# An antibody Fv against a Bacillota Rieske (2Fe-2S) protein

Target, the Rieske protein or one domain of it: MVDNQKIGEEFVAVADSQSLSEGGFISCLVRKEPVLITRVKEKLYAVSGVCSHAYSELSDGELEGERLYCSLHFACFDVRTGQVLEGPTDKPLKTFEVVESEGRIWIR

Starting Fv, numbered sequentially along each chain: VH: EVKLVESGEGLVKPGGSLKLSCAASGFTFDDYRMSWVRQTPEKRLDWVAYITDAGKVKYYADTVKGRFTISRDNARNTLYLQMSSLKSEDTAMYYCTRTEGGIGTQIFDVWGTGTTVTVSS VL: DIVMTQSQKFMSTSVGDRVSVTCKASQNVDSAVAWYQQKSGQSPKVVIYSASTRYSGVPDRFTGSGSGTDFTLTISNVQSEDLAEYFCHQFWMIPITFGGGTKLEIK

This is the structural model for those sequences.
Amino acid sequence: MVDNQKIGEEFVAVADSQSLSEGGFISCLVRKEPVLITRVKEKLYAVSGVCSHAYSELSDGELEGERLYCSLHFACFDVRTGQVLEGPTDKPLKTFEVVESEGRIWIR
Amino acid sequence: EVKLVESGEGLVKPGGSLKLSCAASGFTFDDYRMSWVRQTPEKRLDWVAYITDAGKVKYYADTVKGRFTISRDNARNTLYLQMSSLKSEDTAMYYCTRTEGGIGTQIFDVWGTGTTVTVSS
Amino acid sequence: DIVMTQSQKFMSTSVGDRVSVTCKASQNVDSAVAWYQQKSGQSPKVVIYSASTRYSGVPDRFTGSGSGTDFTLTISNVQSEDLAEYFCHQFWMIPITFGGGTKLEIK
């Protein structure tokens, strides 16, 4: 259950902080948009949850450092910026602002 | 000179195992994604497996998934293909390939000389 | 899987002629297509990538064209050393797939 009264009206709570380990993935919906959240070097990053090439869930992919690999295409993205690093086209992932507060993960 | 040399050729029976190696020289090996591509006796090219430069992310053709493992040793500039549960349809010339290119430009720009795997009863 | 179809398995031509090798993808692959040349007893070598860009050192008599699903490799002023098999391939999605090949004979 998301409670956006705790950080401000723009942020929504999506998960407990302890549910996301280093290099792990959380998939969620934020305002009906699929979002993938990961932790890299103790920092949180959130990007669109679907590959920019076609509807493929990026949670089915792999993370190698900051490189997020699509399971369907030879595409990889810098998970910190959504920028395409390799792939058939140069269409970036949308990024989201994410913070940890009071043991919970919040996104806007 | 950029060079890829495969080894480990063999004649094996169905159900057997074989490990192929590919020695790389003339370039910074750990900067490149690598693949195995095979050419059947009918001359068809089949992509087999792909590995990222750091070696963590791997992709396989459905026909080999669960039976083959691609790996690399960046300290030794060597790519490997561990093959198990071999079938007659795995009979082919196996090429080690280097992947070059980024966005919209990916190719196998360097191919090794190939090594032969024959699976026959 | 994206099927790459080279409908002509064999083509025969003469030195000085112009020949076109075709490749059709079963779905849109934009320009993520390359062409490989394989001479007898040798490994494949890339000649065209991104559908129309010549690889370094490839003579300008080789040209690539097409996008989407229909791709063509054209060799103008064919030379005897162009005797080879030519394969298209797509790098759009997993698995990577190749065309069945077109063997070019020089009369």

All structures and binding effects described here are computed predictions, not measurements.

## Tyrosine in place of L:Trp92, glutamine in place of L:Met93

Predicted binding is essentially unchanged, so the starting design remains the baseline. In CDR-L3 (L: and H: mark the light and heavy chains; unprefixed residues are the target's), the tryptophan covers His53, Pro88 and Thr89, whereas tyrosine reaches only Pro88. Glutamine lies against His73 as methionine does. The broad tryptophan contact seems dispensable.

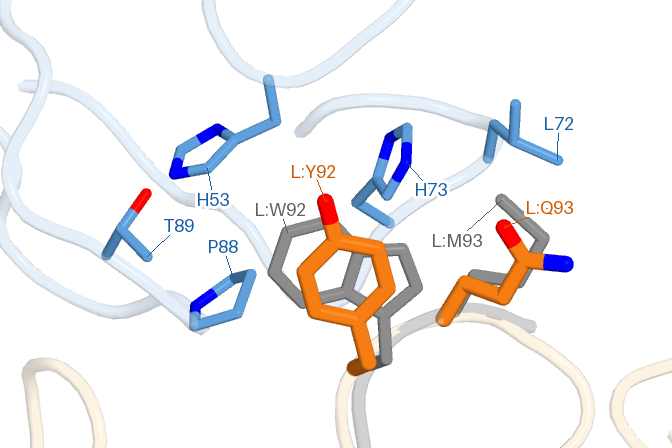
Tyrosine at L:92 and glutamine at L:93 near His53, His73 and Pro88, with old side chains gray, new ones orange and target residues blue. Each close-up shows one of several predicted models, with close polar atoms joined by dashes; a bond that most other predictions lack is treated as absent in the text.

## Tyrosine in place of H:Gly55, isoleucine in place of H:Tyr59

The predicted effect is strongly negative, and the variant cannot be placed reliably on the target. In the baseline's CDR-H2, H:Gly55 grazes Glu64, while H:Tyr59 rests on Phe74 and hydrogen-bonds to the Cys70 backbone. An isoleucine side chain cannot make that bond, though losing the flexible glycine could also matter.

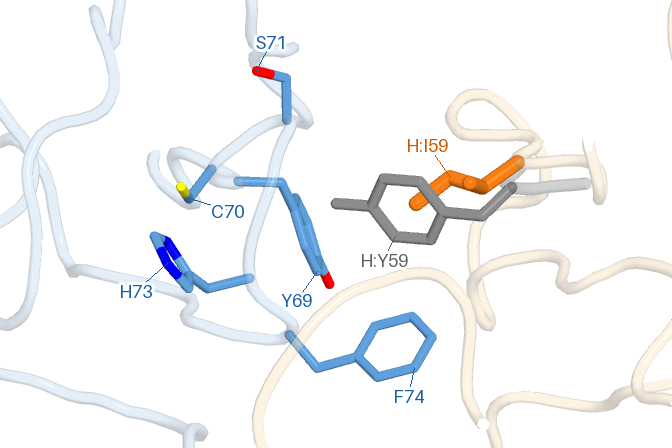
Isoleucine in place of H:Tyr59, with Cys70 and Phe74.

## Phenylalanine in place of H:Thr52, methionine in place of H:Ile103

This pair is predicted to destabilize the complex greatly, leaving no dependable binding mode. H:Thr52 hydrogen-bonds to Glu64 and touches Tyr69; phenylalanine lacks the hydroxyl and needs more room. H:Ile103, in CDR-H3, sits against Val84, Thr89 and Asp90, which may suit a branched side chain. Either replacement could be responsible.

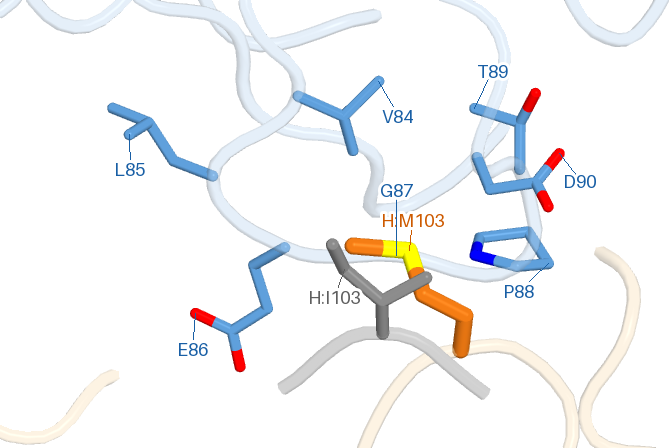
Methionine in place of H:Ile103, with Val84, Thr89 and Asp90.

## Lysine in place of H:Gly104, tryptophan in place of L:Phe91

Predicted binding is stronger, and both replacements enter the baseline. Lysine keeps the glycine's backbone hydrogen bond to Gly87 and adds contact with Thr89 and a salt bridge to Asp90. Tryptophan trades the phenylalanine's contact with Phe74 for Gly87 and Pro88. Both thus engage the same target loop, apparently outweighing losses such as the H:Gln106 hydrogen bond to the Phe74 backbone.

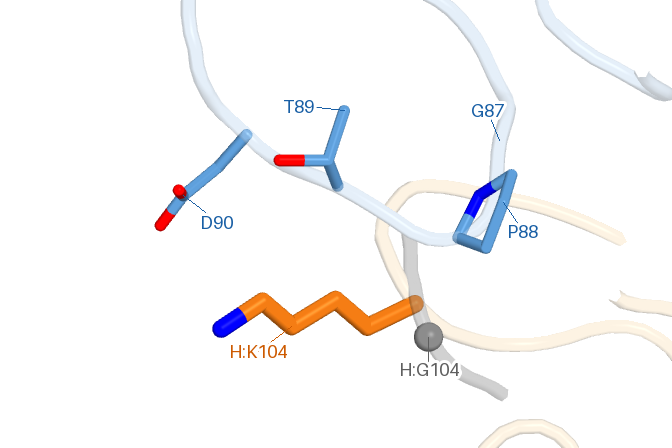
Lysine in place of H:Gly104, with Gly87, Thr89 and Asp90.

## Serine in place of H:Met34, phenylalanine in place of L:Trp91

The combination is computed to be unfavorable. Phenylalanine returns to Phe74 and gives up Gly87 and Pro88, suggesting that the larger ring is useful. Neither residue at H:34 steadily contacts the target, but this CDR-H1 position usually faces the domain core, where serine could leave a cavity.

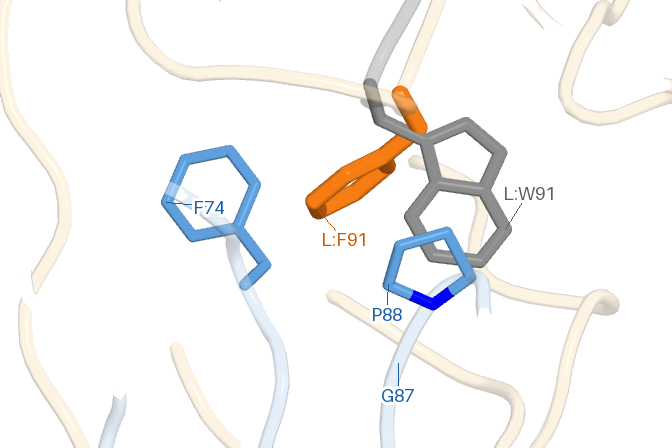
Phenylalanine in place of L:Trp91, with Phe74, Gly87 and Pro88.

## Aspartate in place of H:Tyr50, serine in place of H:Tyr59

Predicted binding is far weaker, and the model settles on no convincing arrangement. Both tyrosines lie against Phe74. Short polar side chains would probably uncover that ring and fall short of the Cys70 backbone, and aspartate brings negative charge toward an already acidic surface.

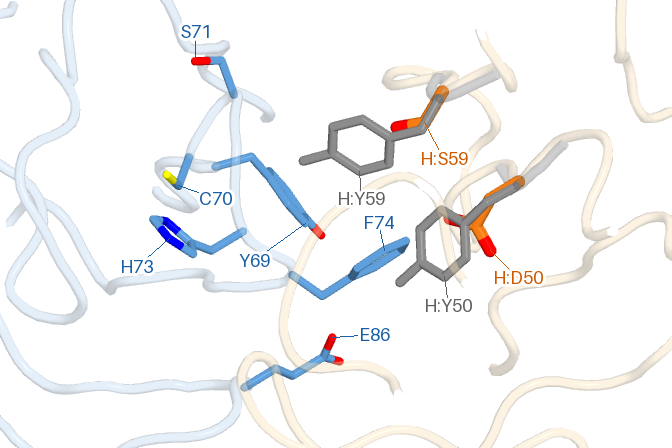
Aspartate at H:50 and serine at H:59, laid onto the baseline's pose, with Cys70, Phe74 and Glu86.

## Phenylalanine in place of L:Trp91, threonine in place of L:Ile94

Here the predicted effect is negative. Phenylalanine again leaves Gly87 and Pro88. Threonine retains a hydrogen bond to the Leu72 backbone and contact with Phe74, but loses the isoleucine's packing against Leu72 and His73. Reduced nonpolar contact is a plausible cause, and the baseline keeps tryptophan and isoleucine.

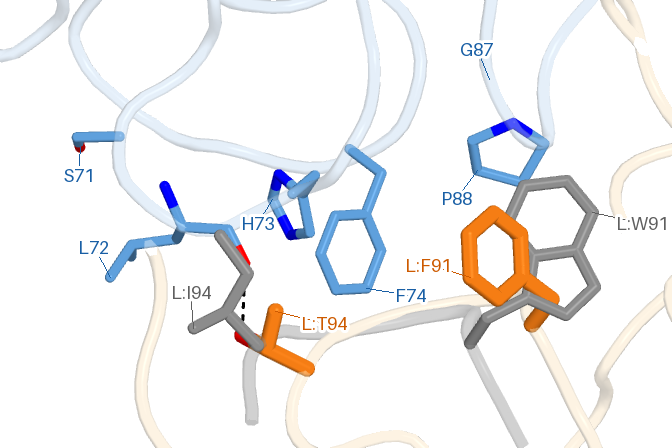
Phenylalanine at L:91 and threonine at L:94, with Leu72, His73, Phe74 and Pro88.

## Arginine in place of H:Tyr50, isoleucine in place of H:Gly101

Together these are predicted to stabilize the complex, and the variant becomes the baseline. Arginine's long side chain lies on Phe74 as the tyrosine does. Isoleucine meets Glu86, where glycine has no lasting contact, while H:Arg33 stops packing there. Framework H:Trp47 gains Phe74 contact and H:Gln106 loses it. The added surface at H:101 may help, but its share is not isolated.

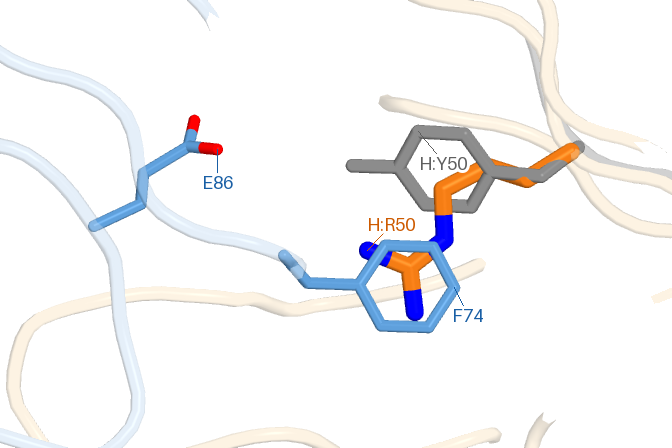
Arginine in place of H:Tyr50, with Phe74 and Glu86.

## Tyrosine in place of H:Lys56, methionine in place of H:Tyr59

This variant is computed to be highly unfavorable. The new residues still touch Glu64 and Phe74, respectively, but the hydrogen bonds to the Leu63 and Cys70 backbones disappear. CDR-H3 also loosens: H:Gly102 releases Gly87, and H:Ile103 leaves Val84 and Asp90. A new salt bridge from H:Arg50 to Glu86 evidently cannot compensate.

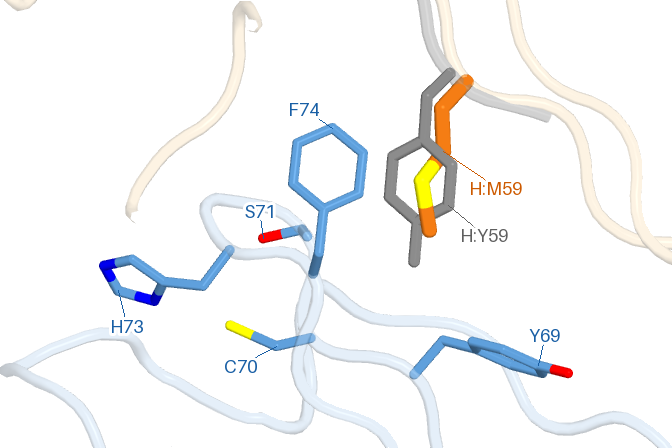
Methionine in place of H:Tyr59, with Cys70 and Phe74.

## Lysine in place of H:Gly55, arginine in place of H:Tyr59

Predicted binding is weaker. The local contacts do not explain it: lysine merely brushes Glu64, like glycine, and arginine preserves the Cys70 and Phe74 interactions while adding a salt bridge to Glu62. The cost may lie in CDR-H3, where H:Gly102 and H:Lys104 both lose their backbone hydrogen bonds to Gly87.

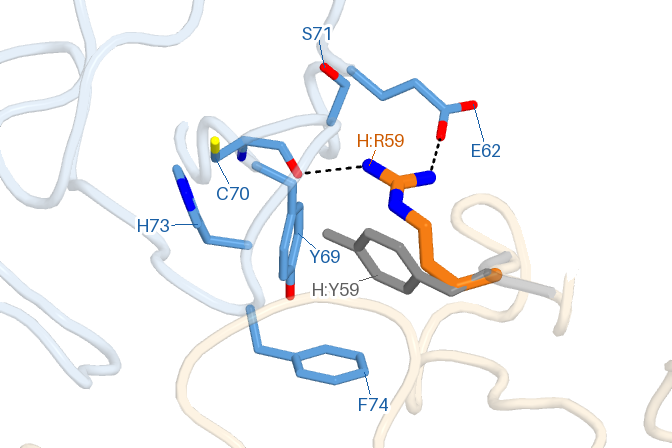
Arginine in place of H:Tyr59, with Glu62, Cys70 and Phe74.

## Valine in place of H:Tyr59, alanine in place of H:Gly102, arginine in place of L:Trp92

A large negative effect is predicted, with no trustworthy placement of the Fv. Valine's side chain cannot hydrogen-bond to Cys70, alanine may distort the backbone that pairs with Gly87, and arginine brings charge to the tryptophan's site by His53 and Pro88. Their contributions cannot be separated.

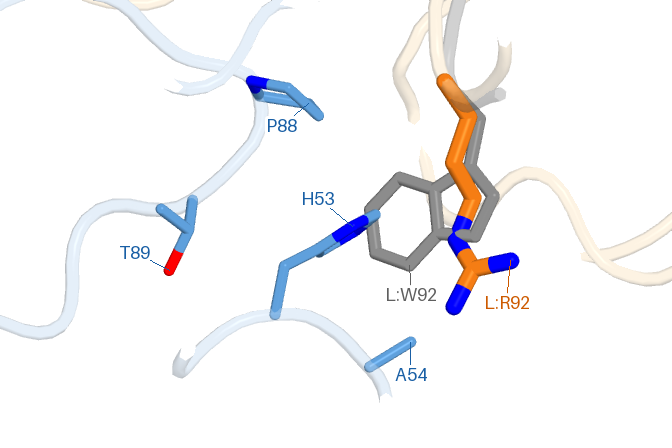
Arginine in place of L:Trp92, with His53, Pro88 and Thr89.

## Methionine in place of H:Arg50, lysine in place of H:Ala54, arginine in place of H:Lys56

The three are predicted to destabilize the complex. Methionine keeps the Phe74 contact, but lysine only skims Glu64, which alanine fits against. Arginine touches Glu64 without H:Lys56's hydrogen bonds to it and Leu63, and H:Thr52 loses its own bond to Glu64. Close fit seems to matter more here than extra positive charge.

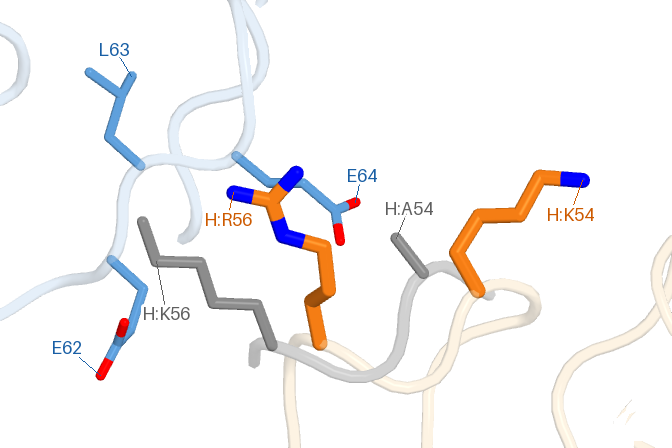
Lysine at H:54 and arginine at H:56, with Glu62, Leu63 and Glu64.

## Tyrosine in place of H:Asp53, serine in place of H:Gly102, leucine in place of L:Ile96

Predicted binding is much weaker. Tyrosine removes a like-charge approach to Glu64, contacts Arg67 and hydrogen-bonds to Glu86, while leucine preserves the contact with Phe74. Serine, however, loses the glycine's bond to Gly87, which H:Ile103 picks up instead, and H:Arg33 loses its bond to Tyr69. A shifted CDR-H3 may outweigh the local gains.

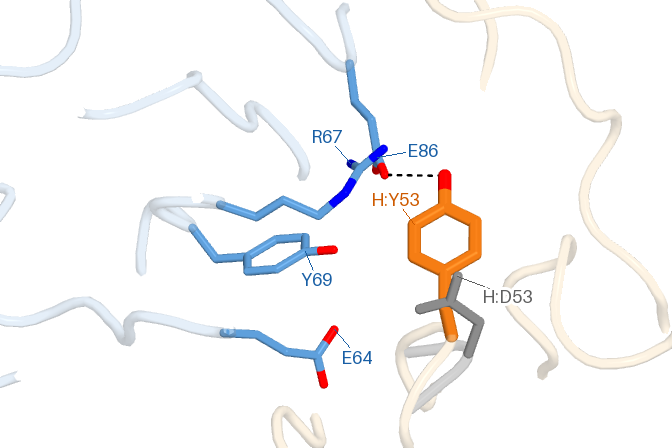
Tyrosine in place of H:Asp53, with Glu64, Arg67 and Glu86.

## Lysine in place of H:Gly102, arginine in place of H:Lys104, isoleucine in place of L:Met93

The computed effect is sharply unfavorable. Lysine makes no stable contact at H:102, and arginine lies against Thr89 and Asp90 without bonding to Gly87, so both backbone links to that residue vanish. H:Ile101 also leaves Glu86. L:93 stays peripheral with either side chain, which points to CDR-H3 as the likelier cause.

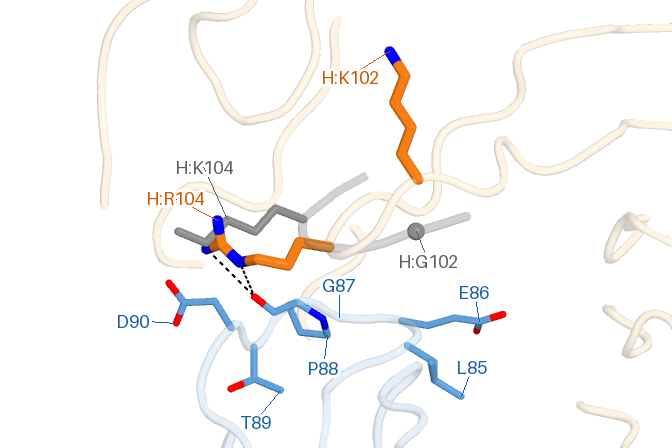
Lysine at H:102 and arginine at H:104, with Glu86, Gly87, Thr89 and Asp90.

## Tyrosine in place of H:Arg50, phenylalanine in place of H:Gln106, threonine in place of L:Trp92

The predicted effect is positive, and all three join the baseline. The restored tyrosine keeps the Phe74 contact. Phenylalanine reaches that ring where glutamine has no consistent contact, and H:Ile101 joins it as H:Trp47 withdraws. Threonine exchanges the tryptophan's broad packing for a hydrogen bond to His53, and H:Lys104 regains its Asp90 salt bridge. Better enclosure of Phe74 is one plausible contribution.

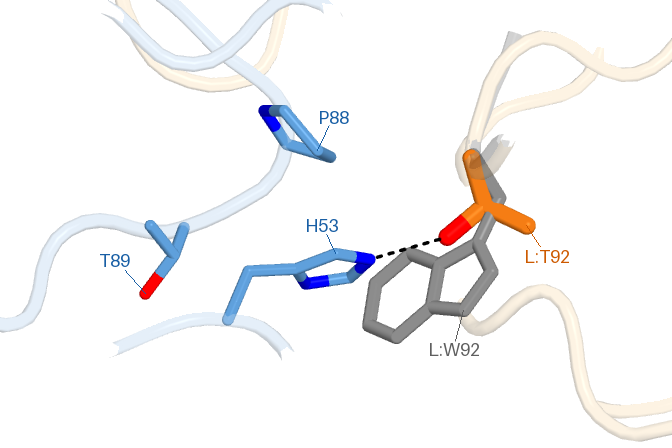
Threonine in place of L:Trp92, with His53, Pro88 and Thr89.

## Glutamate in place of H:Asp31, valine in place of H:Thr105

These replacements are computed to be roughly neutral and are not kept. Neither acid at H:31 holds a target contact, and valine, similar in shape to threonine, likewise only grazes Gly87.

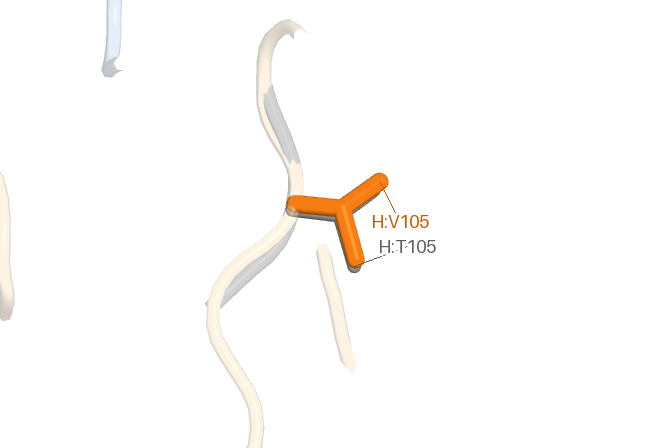
Valine in place of H:Thr105, with no target residue close enough to be drawn.

## The final design and what the target favors

The best design carries H:Ile101, H:Lys104, H:Phe106, L:Trp91 and L:Thr92. Its predicted binding is far stronger than at the start, although the modelled interface is only moderately certain.

Final Fv: VH: EVKLVESGEGLVKPGGSLKLSCAASGFTFDDYRMSWVRQTPEKRLDWVAYITDAGKVKYYADTVKGRFTISRDNARNTLYLQMSSLKSEDTAMYYCTRTEIGIKTFIFDVWGTGTTVTVSS VL: DIVMTQSQKFMSTSVGDRVSVTCKASQNVDSAVAWYQQKSGQSPKVVIYSASTRYSGVPDRFTGSGSGTDFTLTISNVQSEDLAEYFCHQWTMIPITFGGGTKLEIK

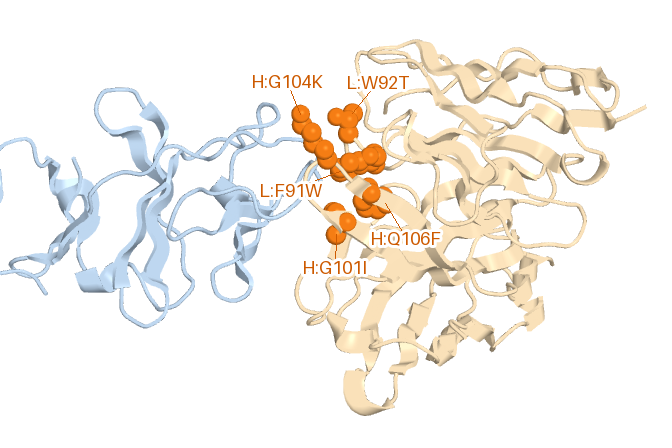
The final complex, target pale blue and binder pale orange, with side chains that differ from the start as orange spheres.

The predictions favor surrounding Phe74 with aromatic and branched nonpolar side chains: H:Tyr50, H:Tyr59, H:Ile101, H:Phe106, L:Trp91, L:Ile94 and L:Ile96. H:50 also accommodates arginine, and L:Trp91 extends onto Gly87 and Pro88. L:92 is more permissive, accepting tyrosine or a threonine that bonds to His53.

They also favor hydrogen bonds to the target's backbone, from H:Lys56 to Leu63, H:Tyr59 to Cys70, L:Ile94 to Leu72, and H:Gly102 and H:Lys104 to Gly87. Positive charge suits H:33 opposite Glu86 and H:104 opposite Asp90, while Glu64 appears to prefer the compact H:Thr52 and H:Ala54.

Every variant replacing H:Tyr59 or H:Gly102 is predicted to bind more weakly, though always with other replacements present. The predictions argue for leaving both alone, avoiding short polar side chains around Phe74, and not gaining a salt bridge at the expense of backbone hydrogen bonds.